The surface that the binder covered was made mostly of loops, with a few strand residues among them, and it offered exposed backbone, aromatic rings and charged side chains. It belonged to a polypeptide N-acetylgalactosaminyltransferase from Chromadorea, possibly a single domain of that enzyme, and the binder was a nanobody of 118 residues. Everything here was computed rather than measured: the complexes were predicted, and each effect on binding was judged from the modelled interface.

The target sequence: MKEVAFDQDKFYPAVEPPDEANGELKNMAAKKCVDTQFKGGSERFELRKCISEDASGGGEQNLRLSFWQDIRPKTRTMCFDVSTSTVRAPVVLFGCHGMKGNQEFRYRMSTKQLFHPVSNQCMDCDPERGEIFMNPCDHSKLSQKWEWQNLNEDVIRERHHKEVDL

The starting nanobody: QVQLVESGGGLVQPGGSLRLSCVDSRSISRYPEVNWYRQAPGKERELVAALDNGGYTGYADSVKGRFTISRDNAKNTVYLQMRDLKPEDTAVYYCNLVGYSPRDSTPWGQGTQVTVSS

The predicted pose of the binder on its target:
């Protein structure tokens, strides 16, 4: 569906279609979770100890990989956004627009990577510093492997059945 | 011409209350999130309150239970209600509007000074 002339009813159904994944998003190299930790728009966020493992930390780690192919904190209307294609491009929050682009992510179940089609990059991290950024996709790097607390495999397969790289 | 205008600051005793206002000539309802930041002398600007268009409210730990962010879309105004003010709340307060992309950025206004002193 192209941005121009898209049908609002098709993009904003009366009942929101199910998420592809939700909950904590854990990096396999860092053994830490993405935490948006009361960050304002355009600010970077980072990895923190997963709340499921250490509840004393607090923060915002309950995320959704939504029907609109964006990643958003469950309680906010702000979405992960990547506006550049440079190496180590920042990942920040902007208002969810539901029109993909800089906010589109695909979770590749086979390689456990979060792919950003517009920049042709994958979500990566510095395990020691907890920094999150985008880098060229490299399925051999453990720092680019992510696990969702709750993964809805059937939903992903139904929505993306034509894609080669599931 | 198009600027955020903060007001409502002033000198207040500890334990007192103030309500800050922020007006933008553009419609605030067009922005998915509105924020209040503050900057004390010699410190970096810090986020103190956030309100998105889905009903989320967030507060810095230092102000939870004392500050309340709200907005009135009909009046194009964002509010920060501050209660039980403390000397460490002394700062210049700024509102900020967050759009859907970097090109929706709004420049910072002049802010409004809040001074909490006995």
């Amino acid at each position: 569906m192209k941005e121009v002339a898209f049908d609002q009813d098709k993009f904003y159904p009366a009942v929101e279609p199910p998420d592809e994944a939700n909950g904590e998003l854990k990096n396999m190299a860092a053994k830490k979770c993405v935490d948006t930790q009361f960050k304002g728009g355009s600010e970077r966020f980072e990895l923190r100890k997963c709340i499921s493992e250490d509840a004393s930390g607090g923060g915002e780690q309950n995320l959704r990989l939504s029907f609109w192919q964006d990643i958003r904190p469950k309680t906010r209307t702000m979405c992960f956004d990547v506006s550049t294609s440079t190496v180590r491009a920042p990942v920040v929050l902007f208002g969810c627009h539901g029109m993909k682009g800089n906010q589109e992510f695909r979770y590749r179940m086979s390689t456990k990577q979060l792919f950003h089609p517009v920049s042709n990059q994958c979500m990566d991290c510095d395990p020691e510093r907890g920094e999150i950024f985008m880098n060229p996709c490299d399925h051999s790097k453990l720092s680019q492997k992510w696990e969702w607390q709750n993964l809805n495999e059937d939903v992903i397969r139904e929505r993306h059945h034509k894609e080669v790289d599931l | 011409q198009v600027q955020l205008v903060e007001s409502g600051g002033g000198l207040v005793q500890p334990g007192g209350s103030l309500r800050l206002s922020c007006v933008d000539s553009r419609s605030i309802s067009r922005y998915p999130e509105v924020n209040w930041y503050r900057q004390a002398p010699g410190k970096e600007r810090e986020l103190v309150a956030a309100l998105d268009n889905g009903g989320y409210t967030g507060y810095a730990d230092s102000v939870k239970g004392r500050f309340t962010i709200s907005r009135d879309n009909a009046k194009n105004t964002v509010y920060l209600q501050m209660r039980d003010l403390k000397p460490e709340d002394t700062a210049v307060y700024y509102c900020n509007l967050v759009g859907y992309s970097p090109r929706d950025s709004t420049p910072w206004g002049q802010g409004t000074q809040v001074t909490v002193s006995s």

Residues are numbered straight along each chain, not by an antibody scheme. In the starting model, the nanobody's CDR1 reached target R76, M78 and G95, while CDR2 lay along T75 to T77 and touched E60. CDR3 covered F94 to H97 along with G41, M78 and S83, and the framework rested on F38 and K39. Each mutant was built on the best design so far, which we will call the template, and compared with it.

## Mutant 1: A50P+R103A

We begin with A50P+R103A. Binder A50, in CDR2, only grazed target F38, and R103, in CDR3, had no lasting contact with the target. The predicted effect on the nanobody's hold: tighter.

P50 now packed against F38, while A103 stayed out of contact. Elsewhere, binder E33 gained packing on target G40 and a hydrogen bond to the G41 backbone. Binder V98 traded M78 for F94, and Y56 lost its hydrogen bond to target E60. Proline's ring plausibly gave F38 more nonpolar surface to lean on, but neither swap was tested alone, so the credit stayed with the pair. Both were carried into the new template.

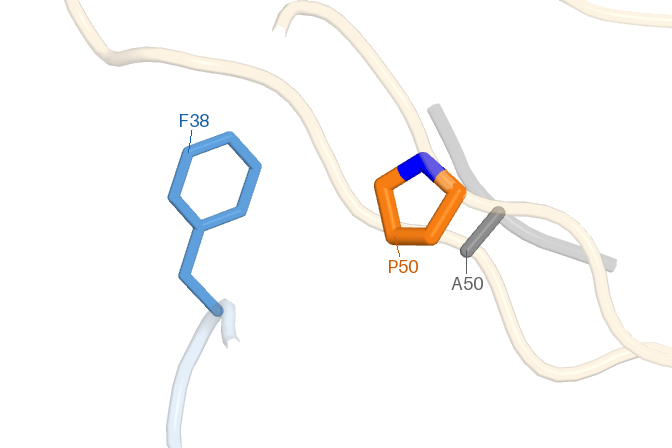
A50P is shown beside target F38, with the old side chain in gray, the new one in orange and the target in blue. The close-ups each come from a single predicted structure, whose polar contacts are dashed; the text follows the consensus of the predictions, so the two can differ.

## Mutant 2: Y59I

Binder Y59, in CDR2, made only glancing contact with target F38. The thing to know about Y59I is that it was predicted to weaken the interaction greatly.

I59 had no stable contact, and binder P50 and A60 both came off F38. The tyrosine may have helped position those neighbours in this particular template, since its own slight contact hardly explained such a loss. The swap was dropped.

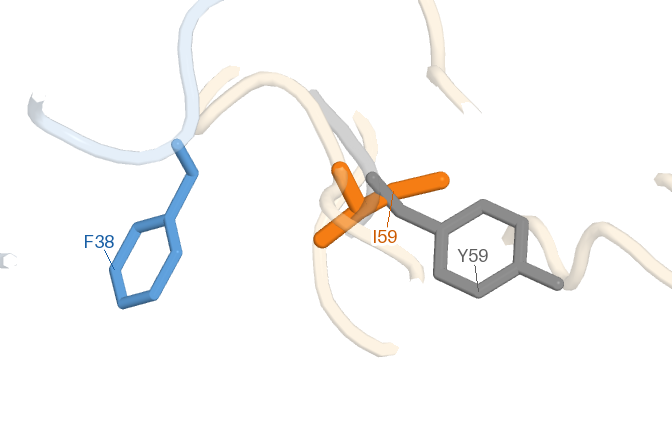
Y59I is shown with target F38.

## Mutant 3: Y56L

Binder Y56, also in CDR2, lay against target R76. Introducing Y56L sharply decreased the nanobody's predicted affinity.

Leucine still packed on R76 and touched T75 too. But binder E33 left target G40, and hydrogen bonds vanished from binder Y37 to target E43 and from binder N53 to target T77. Tyrosine offers a flat ring and a polar tip, a good match for an arginine, and branched leucine may have seated the loop differently. The template stood.

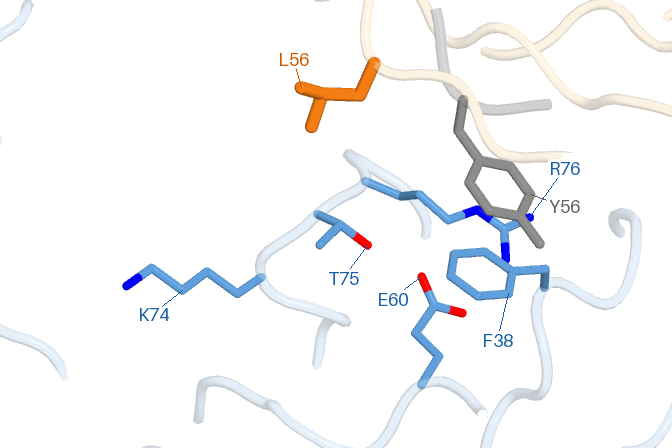
Y56L is shown among target F38, E60, K74, T75 and R76.

## Mutant 4: P32N

Over in CDR1, binder P32 rested on target G95. The P32N mutant's affinity was estimated to be lower than the template's.

Yet the asparagine made more local contact, hydrogen bonding to target T77 and its backbone while packing on M78 and G95. Meanwhile binder E33 lost G40, and P50 lost F38. Proline restricts the backbone, so it may have held CDR1 in a shape that suited the wider interface. The new hydrogen bonds apparently did not cover the cost, and P32 stayed.

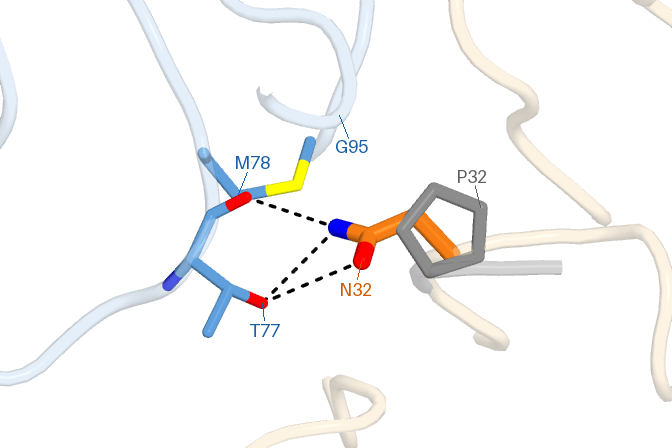
P32N is shown with target T77, M78 and G95.

## Mutant 5: E33G+G54Q+G58S

Binder E33 formed a salt bridge with target R76, hydrogen bonded to the G41 backbone, and packed on G40 and M78. In CDR2, G54 brushed target T77 and G58 brushed F38. Going by the prediction, E33G+G54Q+G58S probably impaired binding severely.

The mutant could not be placed on the target with confidence, so there were no new contacts to read. Removing the glutamate's charge and reach was an obvious suspect, although either glycine might have been needed for CDR2's shape. None of these swaps was kept.

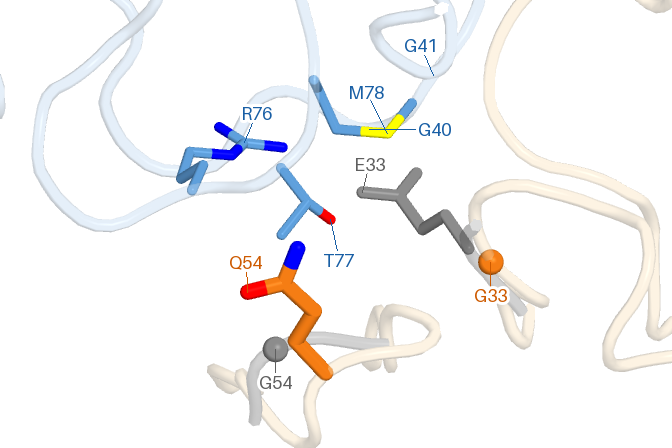
E33G and G54Q are laid onto the template's pose, near target G40, G41, R76, T77 and M78.

## Mutant 6: Y100T

In CDR3, binder Y100 stretched across target G95, C96 and H97. The computed effect of Y100T on binding, judged against the template, was a large reduction.

Threonine kept G95 and H97 but missed C96. Farther off, binder E33 lost target G40, and P50 and A60 lost F38. A broad ring can cover a run of residues that a short, branched side chain cannot, and that cover may have steadied the whole nanobody. The tyrosine was retained.

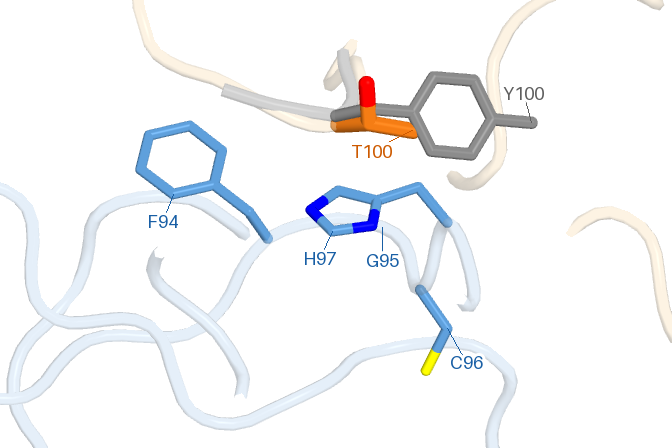
Y100T is shown against target F94, G95, C96 and H97.

## Mutant 7: D52E+G58N+Y100A

Binder D52, in CDR2, hydrogen bonded to target T77 and its backbone. G58 skimmed target F38, and Y100 covered G95 to H97. With D52E+G58N+Y100A, the predicted hold on the target was far looser.

No trustworthy arrangement of the complex emerged. Losing the ring at position 100 fitted what we saw with threonine, but the CDR2 swaps could not be judged separately. The template was unchanged.

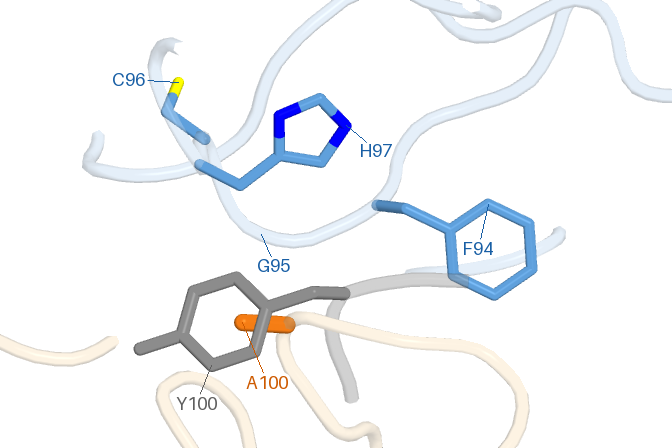
Y100A is laid onto the template's pose, beside target F94, G95, C96 and H97.

## Mutant 8: T106S

Binder T106, in CDR3, made no persistent contact with the target. What mattered about T106S was that, in the prediction, it strengthened the interaction.

Serine made no such contact either, and nothing was gained or lost elsewhere, so the contacts did not explain the result. Removing a methyl group might have let CDR3 settle more comfortably, but that is a guess. S106 joined the template.

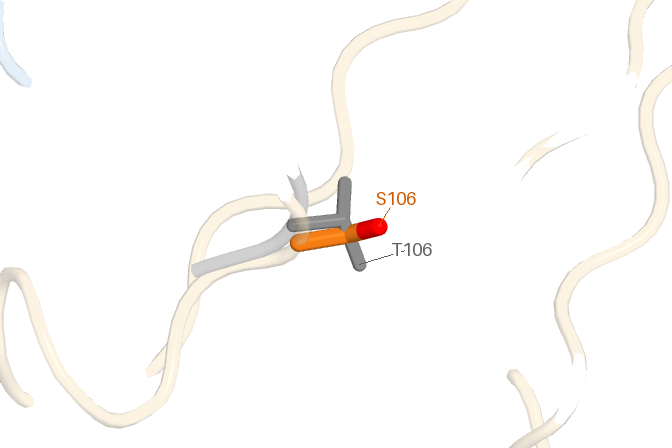
T106S is shown with no target residue near enough to be drawn.

## Mutant 9: G99F+P102Q

Binder G99 hydrogen bonded to target G95, backbone to backbone, and P102 packed on target S83 and F94. Introducing G99F+P102Q into CDR3 cut the expected affinity drastically.

The model found no convincing placement. Glycine lets two backbones approach closely, and a phenyl ring may have prevented that. Glutamine also replaced a rigid, nonpolar partner for F94 with a flexible, polar one. Either could have been responsible, and both were discarded.

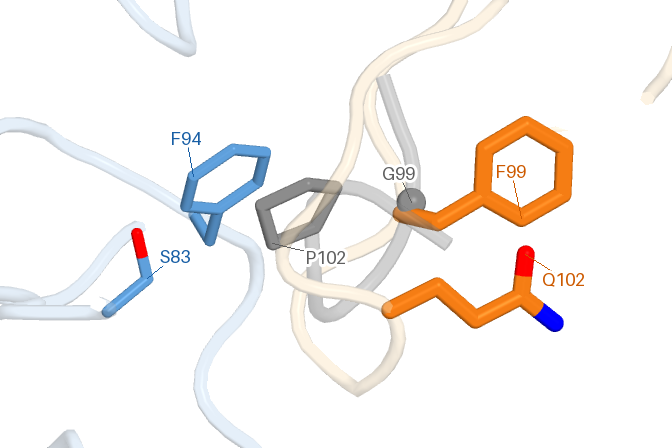
P102Q and G99F are laid onto the template's pose, with target S83 and F94.

## Mutant 10: Y59H+G99N

Binder Y59 sat at the fringe of target F38, and G99 paired with the backbone of target G95. The affinity of Y59H+G99N was estimated to be far below the template's.

Again the binding position was uncertain. Perhaps even a modest side chain at 99 disturbed the backbone pairing, but changing Y59 alone had already been costly, so the blame could not be assigned. We stayed with the template.

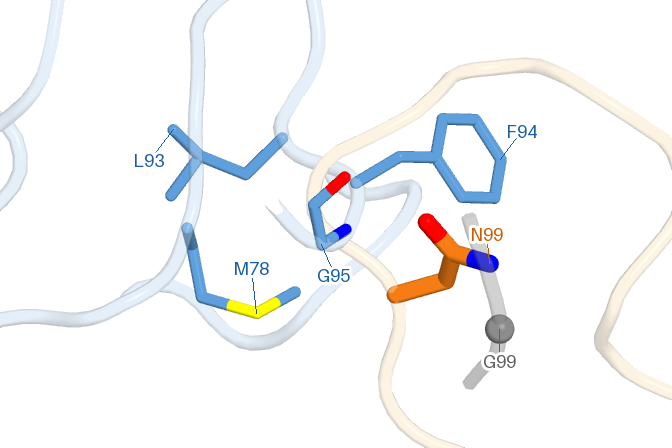
G99N is laid onto the template's pose, among target M78, L93, F94 and G95.

## Mutant 11: P50I+D52E+Y59I

These swaps all fell in CDR2. Binder P50 packed on target F38, D52 hydrogen bonded to T77 and its backbone, and Y59 just brushed F38. The modelling suggested that P50I+D52E+Y59I probably improved binding.

I50 kept the packing on F38, and I59 grazed the same ring. E52 preserved the bonds to T77, added a salt bridge to target R76, and packed on R76 and M78. Glutamate's extra methylene plausibly supplied the reach, although no mutant isolated it.

Notice that Y59I had fared badly alone, and D52E had been part of a much poorer mutant. Context evidently mattered: perhaps isoleucine at 50 could hold F38 without help from a tyrosine at 59. All three swaps entered the template.

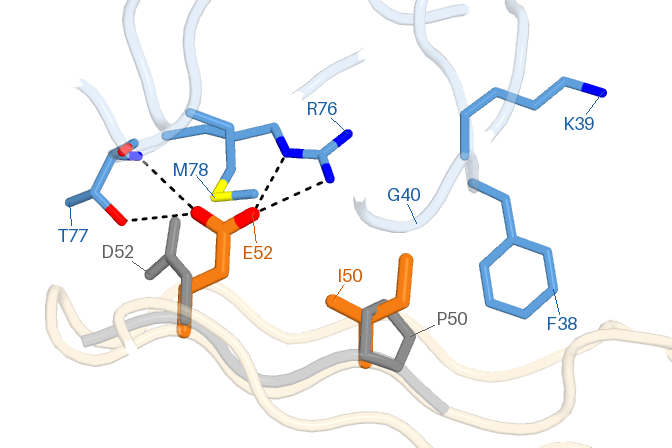
D52E and P50I are shown with target F38, K39, G40, R76, T77 and M78.

## Mutant 12: Y56F+V98R+Y100N

In this template, binder Y56 again hydrogen bonded to target E60, and it packed on E60 and R76. V98 lay against target G41 and F94, and Y100 spanned G95 to H97. The predicted effect of Y56F+V98R+Y100N was a steep reduction in binding.

No dependable complex came out. Phenylalanine lacked the hydroxyl for E60, arginine put a long, charged chain where a compact, nonpolar one had fitted, and asparagine gave up the ring at 100. Any of these could have hurt, and none was adopted.

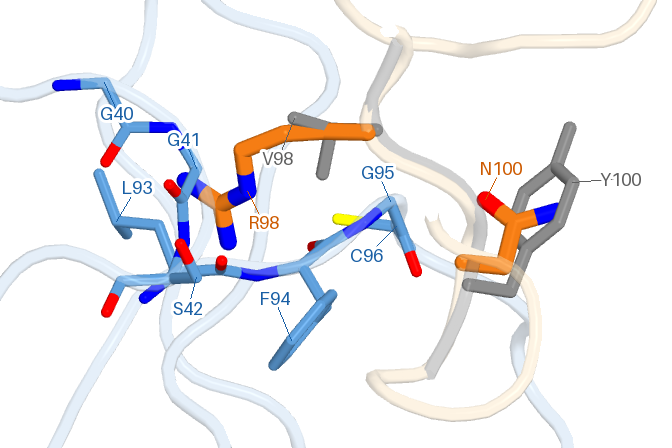
Y100N and V98R are laid onto the template's pose, near target G40 to S42 and L93 to C96.

## Mutant 13: N35R+N96R

Binder N35, in CDR1, lightly touched target G40 and G41, and N96, in CDR3, lightly touched G41. After N35R+N96R, the computed hold was much looser.

The nanobody had no well-defined position on the target. Light contact need not mean spare room: two arginines may have crowded the glycine loop, and they added positive charge in the region of target K39 and R76. Both asparagines remained.

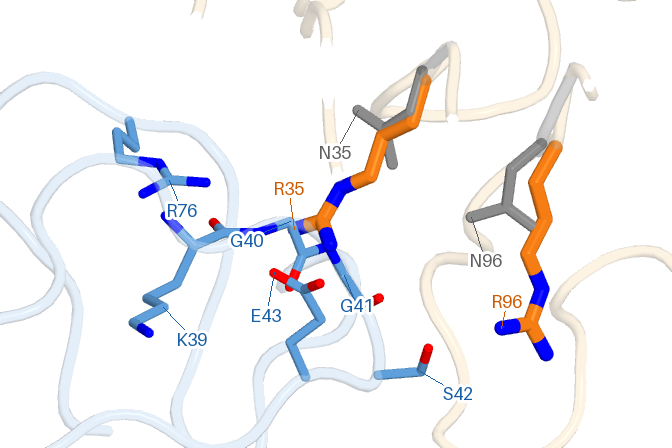
N35R and N96R are laid onto the template's pose, with target K39 to E43 and R76.

## Mutant 14: P32E+Y100G+P102K

Binder P32 sat on target G95, Y100 on G95 to H97, and P102 on F94. The point about P32E+Y100G+P102K is that it was expected to weaken the interaction severely.

The prediction gave no reliable geometry to inspect. Together, the swaps removed three rings from one stretch of the target and probably loosened both CDR1 and CDR3. That agreed with the single swaps at 32 and 100, without showing which loss mattered most. The template carried on.

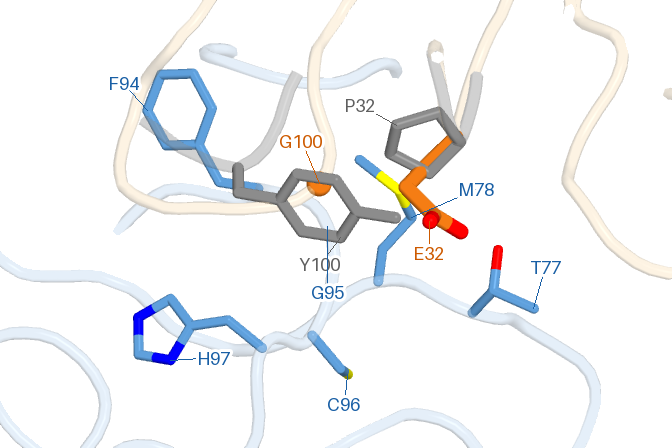
Y100G and P32E are laid onto the template's pose, beside target T77, M78 and F94 to H97.

## Mutant 15: G99R+Y100P+P102L

Binder G99 made the backbone bond to target G95, Y100 covered G95 to H97, and P102 leaned on F94. Introducing G99R+Y100P+P102L greatly lowered the predicted affinity.

This mutant also lacked a credible placement. Bulk at 99 and a shifted proline may have reshaped CDR3, while the tyrosine's cover was gone as well. The individual effects could not be separated, and the swaps were set aside.

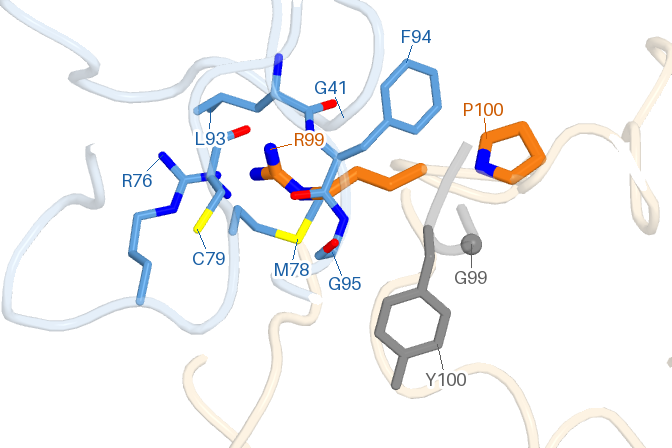
Y100P and G99R are laid onto the template's pose, among target G41, R76, M78, C79 and L93 to G95.

The best design overall was therefore mutant 11, which differed from the start by A50I+D52E+Y59I+R103A+T106S. Its predicted binding was far better than the starting nanobody's, and its interface was modelled with confidence.

The final sequence: QVQLVESGGGLVQPGGSLRLSCVDSRSISRYPEVNWYRQAPGKERELVAILENGGYTGIADSVKGRFTISRDNAKNTVYLQMRDLKPEDTAVYYCNLVGYSPADSSPWGQGTQVTVSS

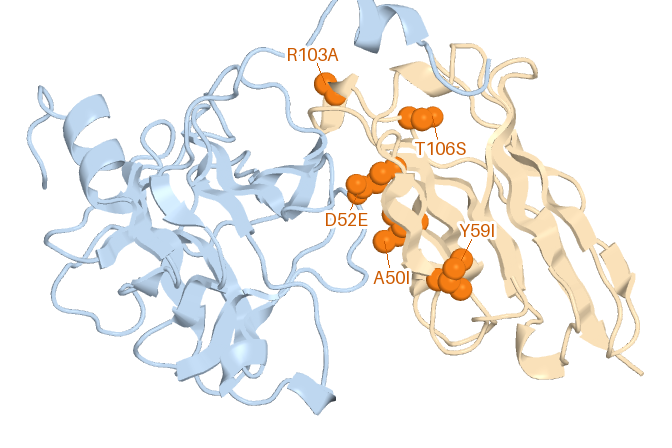
The whole final complex is shown, with the target in pale blue, the binder in pale orange and the side chains that differ from the start as orange spheres.

So what did this target want? Around target R76 and T77, the predictions favored acidic side chains with reach, binder E33 and E52, together with a tyrosine at 56 that could lie on R76 and bond to E60. At target F38 they favored nonpolar packing from binder L47, I50 and A60, with Y37 bonding to target E43 nearby. Along target F94 to H97 they favored a broad ring at binder 100 and a proline at 32. V98, G99 and P102 completed that patch and looked worth keeping, although they were only ever changed in combinations.

The predictions argued against shrinking Y100, trading Y56 for leucine, or giving up P32 for extra hydrogen bonds. More tentatively, they argued against removing E33, adding a side chain at 99, or placing arginines beside target G40 and G41. They also favored judging a swap in its context, since Y59I appeared in both a poor design and the best one, and T106S helped without any steady contact with the target.